Client: Which surface of the target does this nanobody cover? The target is Cmr5, a bacterial protein associated with type III-B CRISPR systems.

Target sequence: MRTLDQIRAEFAWKRISEHAATLLAEAQRQDEKKAEKQAAKEFEKYAKLAKGVPALVMSNGLLQTLAFLEAKGQKNPEHARLLEDIRSWLVGRDALVLPAQTHNFQQAMTALVGMDTLSYQRATEETQAILRWIRQLADTL

Starting nanobody: QVQLVESGGGLVQAGGSLRLSCAASGFTYSILIDAWYRQAPGKEREWVAAINRIKVTTKYADSVKGRFTISRDNAKNTVYLQMNSLKPEDTAVYYCYVQDVGQYWGQGTQVTVSA

Structure prediction before any mutation:
């Protein structure tokens, strides 16, 4: 039986590797000769964002951070992806923070604002826990 | 089904050259990392060289810098290790390593460098 932290690491690794591979495949379809440099530029945006978001959760709280990612995600795919990675973890059966049917930002916010103090604190702590892995593994990929 | 097929090993005199090849097939995702490792008798497997396709970097172990070159041919989906100025200390089984979302190893090819 694996610890929750081992499961977090596996989740983050898979999401990050899939994101990098997807960016490369999309870039290859557009211009095979420039694909790697283009994908690297896009992946670097995600990695740099992931470095800063844990501090943003600390300073501004979970709700404001998720709202920031949603707002920026309208024009910045790396913000939308990081928000999706966080939500996917929190909805998953291992974290059990958000209801399984939480499919979008509005449903996630509704669930979070309706939480009691202990549940909201757990949601924040779990978000920081997955972000530590996402930040570290995106930087070391 | 993922397959890695290594070739190019053999016996060579010190100062000589060999080129190792690793043909990759059956990957579902785009390859992110191509690498070579080696294992000498009685030693642990050690990293030799790598291409990171998403960071756009190529790196070498200090023991092989300036003598070995890792490269690839995307049309053939093949990674190479050009080994020049070979030394007896380079004698090892050389393994191809490829990573997409998963991690895959070749079966290894023997390189023997005689004095």
């Amino acid at each position: 039986m694996r610890t929750l932290d081992q499961i977090r690491a596996e989740f983050a690794w898979k999401r990050i590797s899939e994101h990098a591979a997807t960016l490369l495949a999309e870039a290859q379809r557009q211009d095979e000769k420039k694909a790697e440099k283009q994908a690297a530029k896009e992946f670097e945006k995600y990695a740099k964002l992931a470095k800063g978001v844990p501090a943003l959760v600390m300073s501004n709280g979970l709700l404001q951070t998720l709202a920031f990612l949603e707002a920026k995600g309208q024009k910045n795919p790396e913000h939308a992806r990081l928000l999706e990675d966080i939500r996917s973890w929190l909805v998953g059966r291992d974290a059990l923070v958000l209801p399984a049917q939480t499919h979008n930002f509005q449903q996630a916010m509704t669930a979070l604002v309706g939480m009691d103090t202990l549940s909201y604190q757990r949601a924040t702590e779990e978000t920081q826990a997955i972000l530590r892995w996402i930040r570290q593994l995106a930087d070391t990929l | 089904q993922v397959q890695l097929v290594e070739s190019g090993g053999g016996l060579v005199q010190a100062g000589g050259s060999l080129r190792l090849s690793c043909a990759a097939s059956g990957f579902t995702y785009s390859i992110l990392i191509d690498a070579w490792y080696r294992q000498a008798p009685g030693k642990e497997r050690e990293w030799v060289a790598a291409i990171n396709r998403i960071k756009v970097t190529t790196k070498y172990a200090d023991s092989v810098k300036g003598r070995f070159t890792i490269s690839r041919d995307n049309a053939k989906n093949t990674v190479y290790l050009q080994m020049n100025s070979l030394k007896p200390e380079d004698t090892a089984v050389y393994y191809c390593y490829v990573q997409d979302v998963g991690q895959y190893w070749g079966q290894g090819t023997q390189v023997t460098v005689s004095a």

Consultant: It covers a mostly helical face, from Trp13 to Phe43, plus the chain's end around Leu141. Numbering is sequential along each chain, with no antibody scheme. All structures and binding effects here are computed rather than measured, and may be mistaken.

Client: In the binder's CDR1, Tyr29 rests on the target's Glu18 and Ala21, and Leu32 on Ser17, Ala20 and Ala21. Would swapping tyrosine 29 to valine and leucine 32 to serine disrupt binding?

Consultant: Yes, severely, in the prediction. No reliable pose emerges. Both side chains shrink, probably uncovering the helix, though either could be responsible.

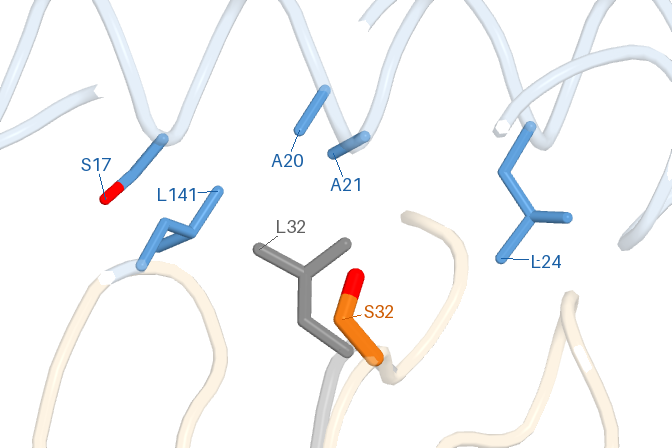
Leucine 32 to serine on the starting pose near Ser17, Ala20 and Ala21, with the old side chain gray, the new orange and target residues blue. In every panel, a dashed line is a polar contact in that particular model; the text goes by what most predictions agree on, which may be fewer bonds.

Client: The binder's Arg53, in CDR2, lies against the target's Glu36. Would arginine 53 to valine, with tyrosine 29 to serine, change binding?

Consultant: Yes, predicted binding is far weaker, with no dependable pose. Losing an aromatic ring and a positive charge near glutamate could each matter.

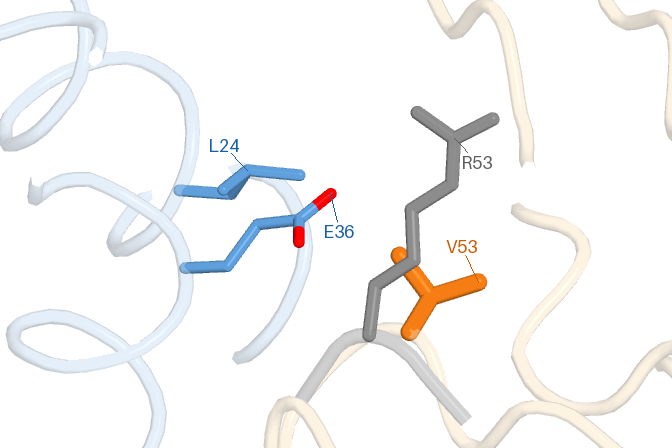
Arginine 53 to valine, beside the target's Leu24 and Glu36.

Client: Asn52 in CDR2 hydrogen-bonds to the backbone of the target's Leu141. Is asparagine 52 to lysine predicted to strengthen or weaken binding?

Consultant: To strengthen it, so this becomes the working design. Lysine bonds to Thr140's backbone instead, and the binder's Leu32 reaches Leu141. The target's Glu36 trades its salt bridge with framework Arg72 for one with Arg53, and gains a hydrogen bond from Asn74. The benefit may lie in that wider rearrangement.

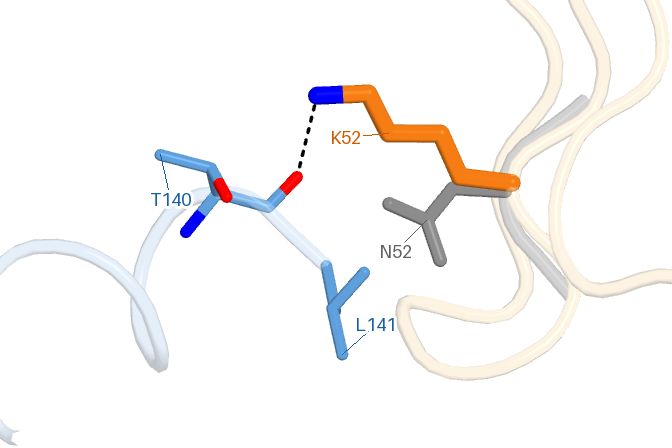
Asparagine 52 to lysine, beside the target's Thr140 and Leu141.

Client: Asp100 in CDR3 only grazes the target's Ser17. Suppose we swap aspartate 100 to serine, and leucine 32 to proline at that helix contact. An upgrade?

Consultant: No, a large predicted downgrade, without a trustworthy pose. I suspect proline, which shortens a well-used side chain and constrains the backbone.

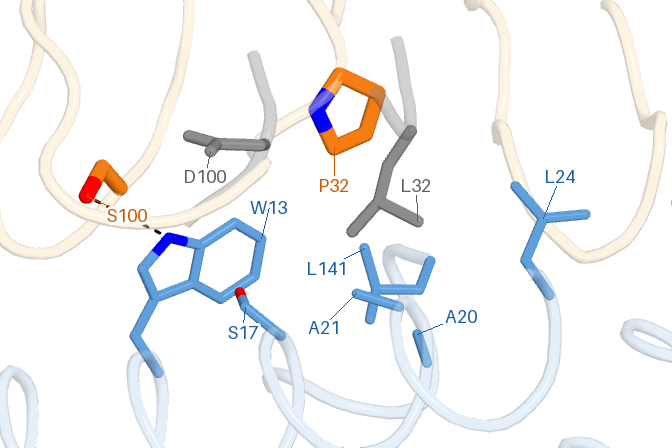
Leucine 32 to proline and aspartate 100 to serine, with target residues including Ser17, Ala20 and Leu141.

Client: Would aspartate 100 to histidine alone, at that glancing contact, disrupt binding?

Consultant: Yes, predicted binding weakens. Histidine merely brushes the target's Trp13 and Ser17, which doesn't explain the loss.

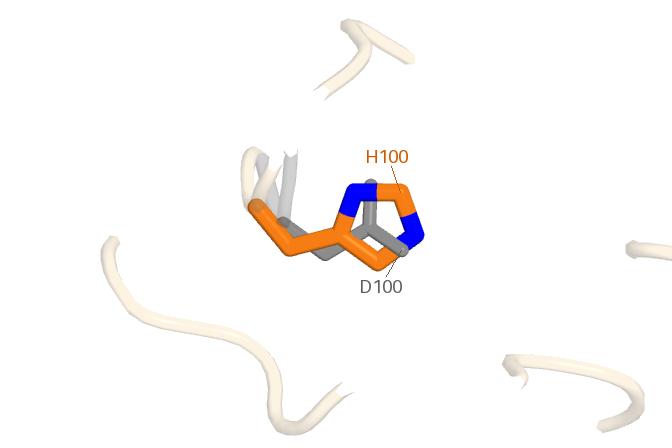
Aspartate 100 to histidine, with no target residue close enough to draw.

Client: The binder's Ser30 now touches Ala21 and Leu24, Lys52 bonds to Thr140, and Ile54 sits against Ala20, Ala39, Phe43 and Leu141. Would serine 30 to proline, lysine 52 to tyrosine and isoleucine 54 to leucine together make a difference?

Consultant: Yes, modelled binding is stronger, and all three carry forward. Pro30 adds the target's Ala25, Tyr52 only skims Thr140 and Leu141, and Leu54 keeps all but Leu141. Some neighbouring contacts lapse. A more nonpolar residue 30 may suit this greasy patch, but no swap earns individual credit.

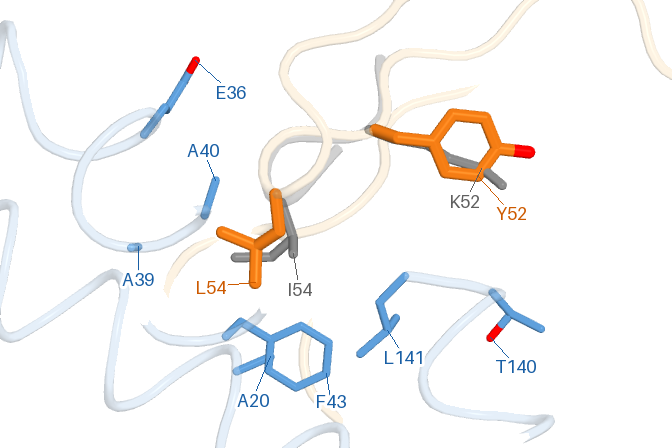
Isoleucine 54 to leucine and lysine 52 to tyrosine, near the target's Ala20, Phe43, Thr140 and Leu141.

Client: The binder's Arg53 pairs with Glu36, while Lys55 bonds to Asp139's backbone and leans on Leu141. Which way does the prediction go for arginine 53 to threonine with lysine 55 to arginine?

Consultant: Toward much weaker binding. Thr53 still touches Glu36, Arg55 bonds to the backbones of Thr140 and Leu141, and the binder's Leu32 loses Leu141. The missing salt bridge is a plausible cause.

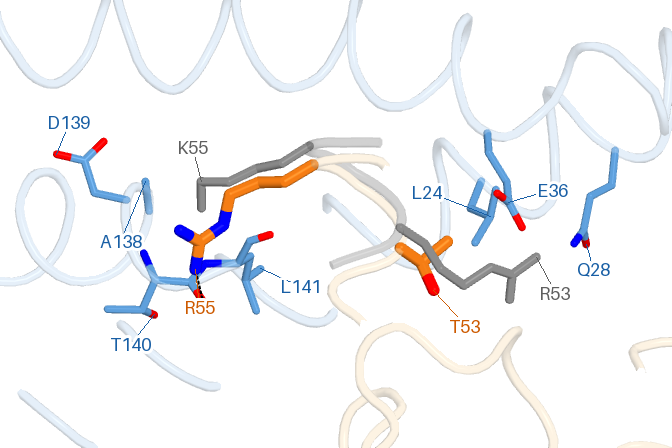
Lysine 55 to arginine and arginine 53 to threonine, near the target's Glu36 and Asp139 through Leu141.

Client: The binder's Pro30 covers Ala21, Leu24 and Ala25, and Asp100 still grazes Ser17. Would proline 30 to valine with aspartate 100 to serine be an upgrade?

Consultant: Yes, a predicted upgrade, and both join the working design. Val30 gives up Ala25 and Ser100 remains peripheral, but the binder's Tyr29 regains Glu18, Leu32 regains Ser17, and Val56 meets Glu36. Valine may let CDR1 settle better. Serine's presence here also points to proline 32 as the earlier culprit.

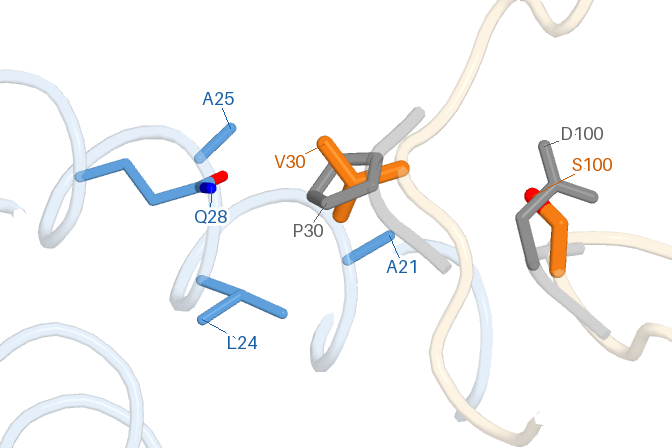
Proline 30 to valine and aspartate 100 to serine, with the target's Ala21, Leu24, Ala25 and Gln28.

Client: The binder's Arg53 lies along Leu24 and forms its salt bridge with Glu36. Would arginine 53 to tyrosine disrupt binding?

Consultant: Yes, the predicted loss is large. Tyrosine touches Glu36 but loses both the bridge and Leu24. This lone swap suggests that the site needs arginine's reach and charge.

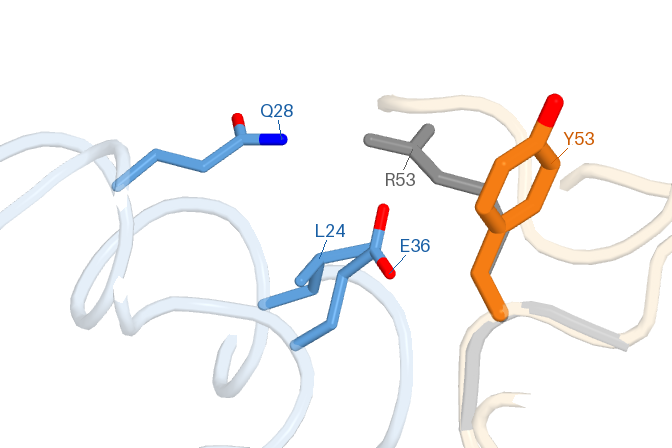
Arginine 53 to tyrosine, beside the target's Leu24, Gln28 and Glu36.

Client: The binder's Leu54 contacts Ala20, Ala39 and Phe43, and Ser100 skims Ser17. Would leucine 54 to isoleucine with serine 100 to glutamate bind any differently?

Consultant: Yes, far more weakly, as modelled. Ile54 exchanges Ala39 for Leu141, Glu100 hardly meets Ser17, and the binder's Val101 picks up Lys14. These shifts don't account for such a drop.

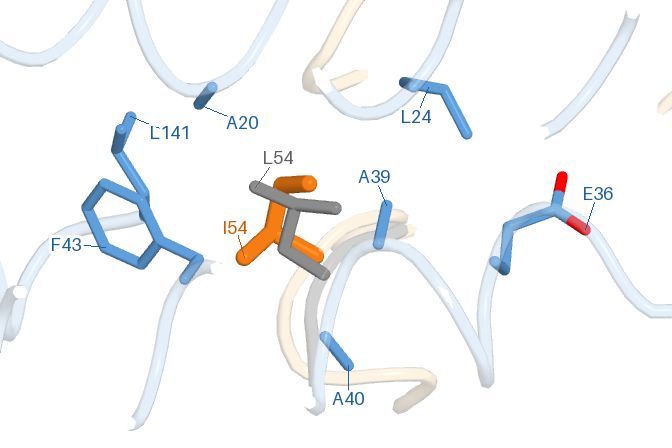
Leucine 54 to isoleucine, near the target's Ala20, Ala39, Phe43 and Leu141.

Client: Ile33 in CDR1 rests on the target's Leu141. Should isoleucine 33 to tyrosine, with serine 100 to glycine beside Ser17, strengthen or weaken binding?

Consultant: It is predicted to weaken it greatly. Tyr33 finds no stable contact, Gly100 just brushes Trp13 and Ser17, and the binder's Gln103 leaves Trp13, despite small gains elsewhere. The ring may fit poorly, or glycine may loosen CDR3.

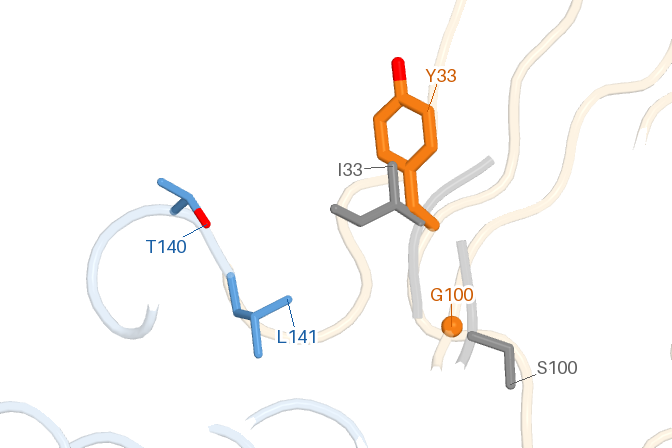
Serine 100 to glycine and isoleucine 33 to tyrosine, with the target's Thr140 and Leu141.

Client: Val56 in CDR2 touches the target's Glu36 and Lys37. Is valine 56 to tyrosine an upgrade?

Consultant: No, a steep downgrade in the prediction. Both contacts persist and the binder's Leu54 gains Leu141, so the contacts offer no explanation. The ring may simply be too bulky.

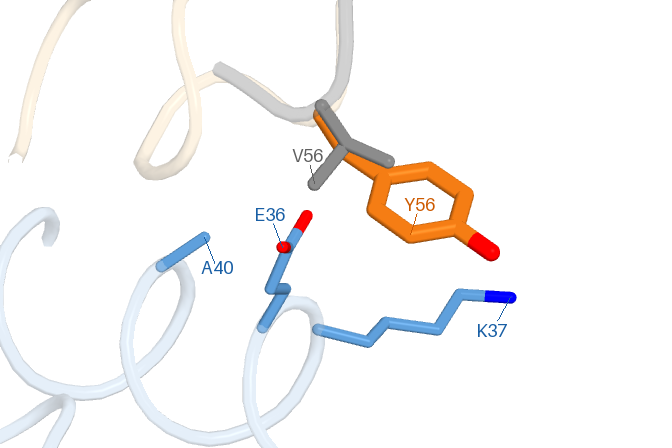
Valine 56 to tyrosine, beside the target's Glu36, Lys37 and Ala40.

Client: The binder's Val30 covers Ala21 and Leu24, Arg53 holds Glu36, and Lys55 bonds to the backbones of Asp139 and Leu141. Would valine 30 to phenylalanine, arginine 53 to glutamine and lysine 55 to leucine disrupt binding?

Consultant: Yes, predicted binding falls sharply, and no convincing pose remains. Two positive anchors vanish while a large ring may crowd the helix; their shares can't be separated.

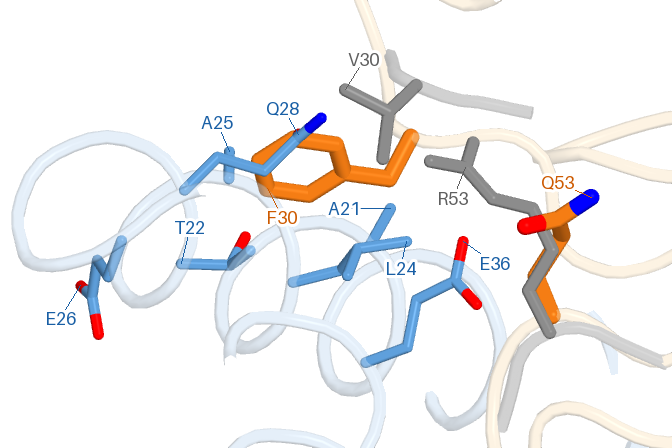
Valine 30 to phenylalanine and arginine 53 to glutamine on the working design's pose, near the target's Ala21, Leu24 and Glu36.

Client: Would leucine 54 to isoleucine alone, against Ala20, Ala39 and Phe43, change anything?

Consultant: No, predicted binding is essentially the same, so leucine stays. Isoleucine keeps those contacts and adds Leu141; either hydrophobic shape seems to fit. That implicates glutamate 100 in the earlier pairing.

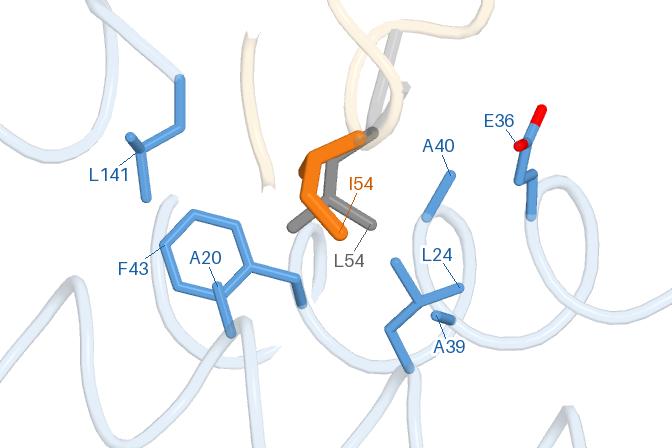
Leucine 54 to isoleucine, among the target's Ala20, Ala39, Phe43 and Leu141.

Client: In CDR3, Gln99 lies on the target's Trp13 and Ser100 skims Ser17. What is predicted for glutamine 99 to valine with serine 100 to aspartate?

Consultant: Weaker binding. Val99 keeps Trp13, and Asp100 grazes Trp13 and Ser17. The binder's Tyr29 and Val101 gain hydrogen bonds, but Gln103 loses Trp13. As with glutamate, an acid at 100 may be unwelcome, though valine could contribute.

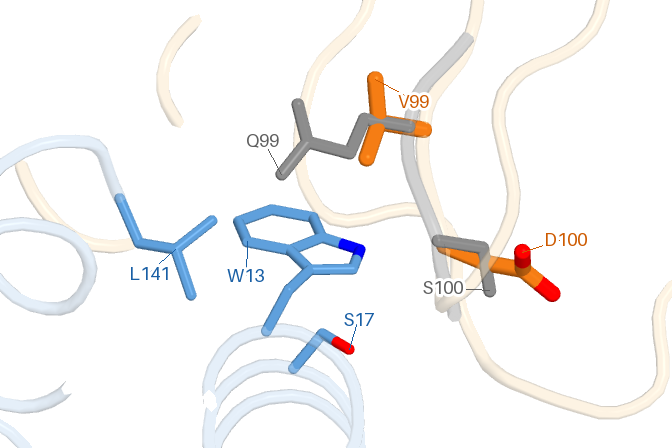
Glutamine 99 to valine and serine 100 to aspartate, near the target's Trp13, Ser17 and Leu141.

Client: Suppose we swap tyrosine 29 to lysine, over the target's Glu18 and Ala21, and leucine 54 to arginine, against Ala20, Ala39 and Phe43. An upgrade?

Consultant: No, a major predicted downgrade, with no credible pose. Burying a charge in that nonpolar patch is probably costly, and losing the tyrosine may add to it.

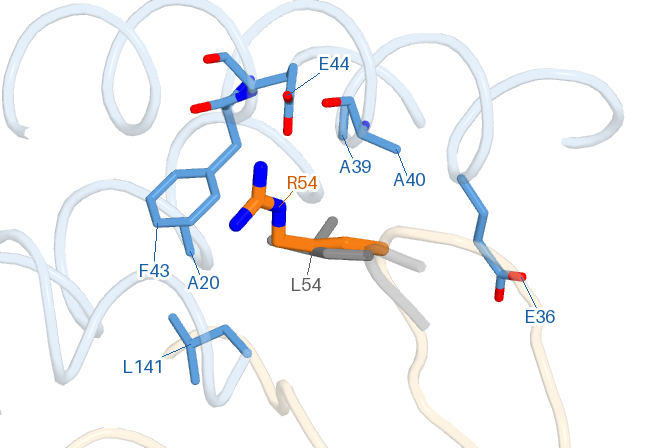
Leucine 54 to arginine on the working design's pose, near the target's Ala20, Ala39 and Phe43.

Client: The binder's Leu32 spans Ser17, Ala20, Ala21 and Leu141, Tyr52 skims the target's end, and Val101 touches Ser17 and Glu18. Would leucine 32 to valine, tyrosine 52 to asparagine and valine 101 to glutamine disrupt binding?

Consultant: Yes, heavily, by prediction, and the pose becomes uncertain. Shortening Leu32 again is a likely contributor, though it is never changed alone.

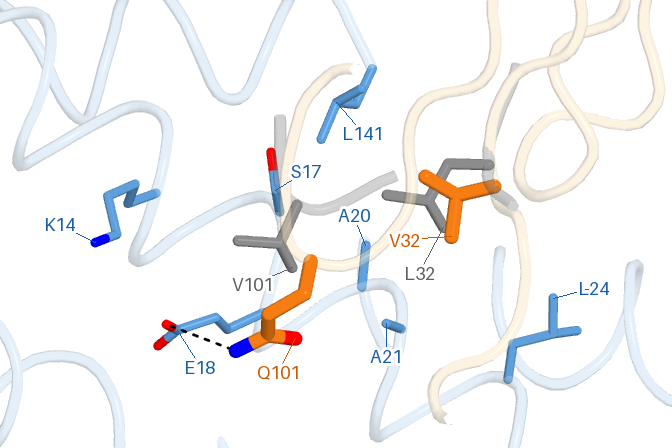
Leucine 32 to valine and valine 101 to glutamine, near the target's Ser17, Glu18, Ala21 and Leu141.

Client: Which design comes out best overall?

Consultant: The working design with Val30, Tyr52, Leu54 and Ser100. It is predicted to bind far better than the start, with a confidently modelled interface.

Final sequence: QVQLVESGGGLVQAGGSLRLSCAASGFTYVILIDAWYRQAPGKEREWVAAIYRLKVTTKYADSVKGRFTISRDNAKNTVYLQMNSLKPEDTAVYYCYVQSVGQYWGQGTQVTVSA

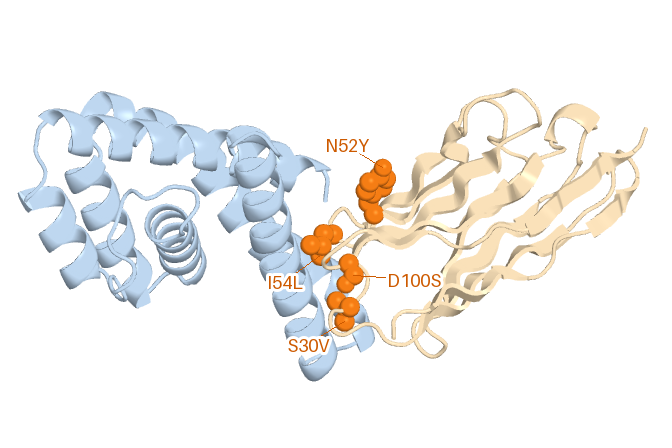
The final complex, with the target pale blue, the binder pale orange and side chains that differ from the start as orange spheres.

Client: So what does this target want from a binder?

Consultant: The predictions favor nonpolar cover for the target's Ala20, Ala21, Leu24, Phe43 and Leu141, from the binder's Tyr29, Val30, Leu32, Ile33 and leucine or isoleucine at 54. They favor Arg53 pairing with Glu36, Lys55 reaching the terminal backbone, and a compact Val56. In CDR3, Gln99 and Gln103 rest on Trp13, Val101 on Ser17 and Glu18, and a small, neutral serine suits position 100.

The clearest things to avoid are losing Arg53, tyrosine at 56, and histidine or glutamate at 100. Shrinking 29 or 32, enlarging 30 or 33, and putting a charge at 54 also look unfavorable, though that evidence comes only from combined swaps.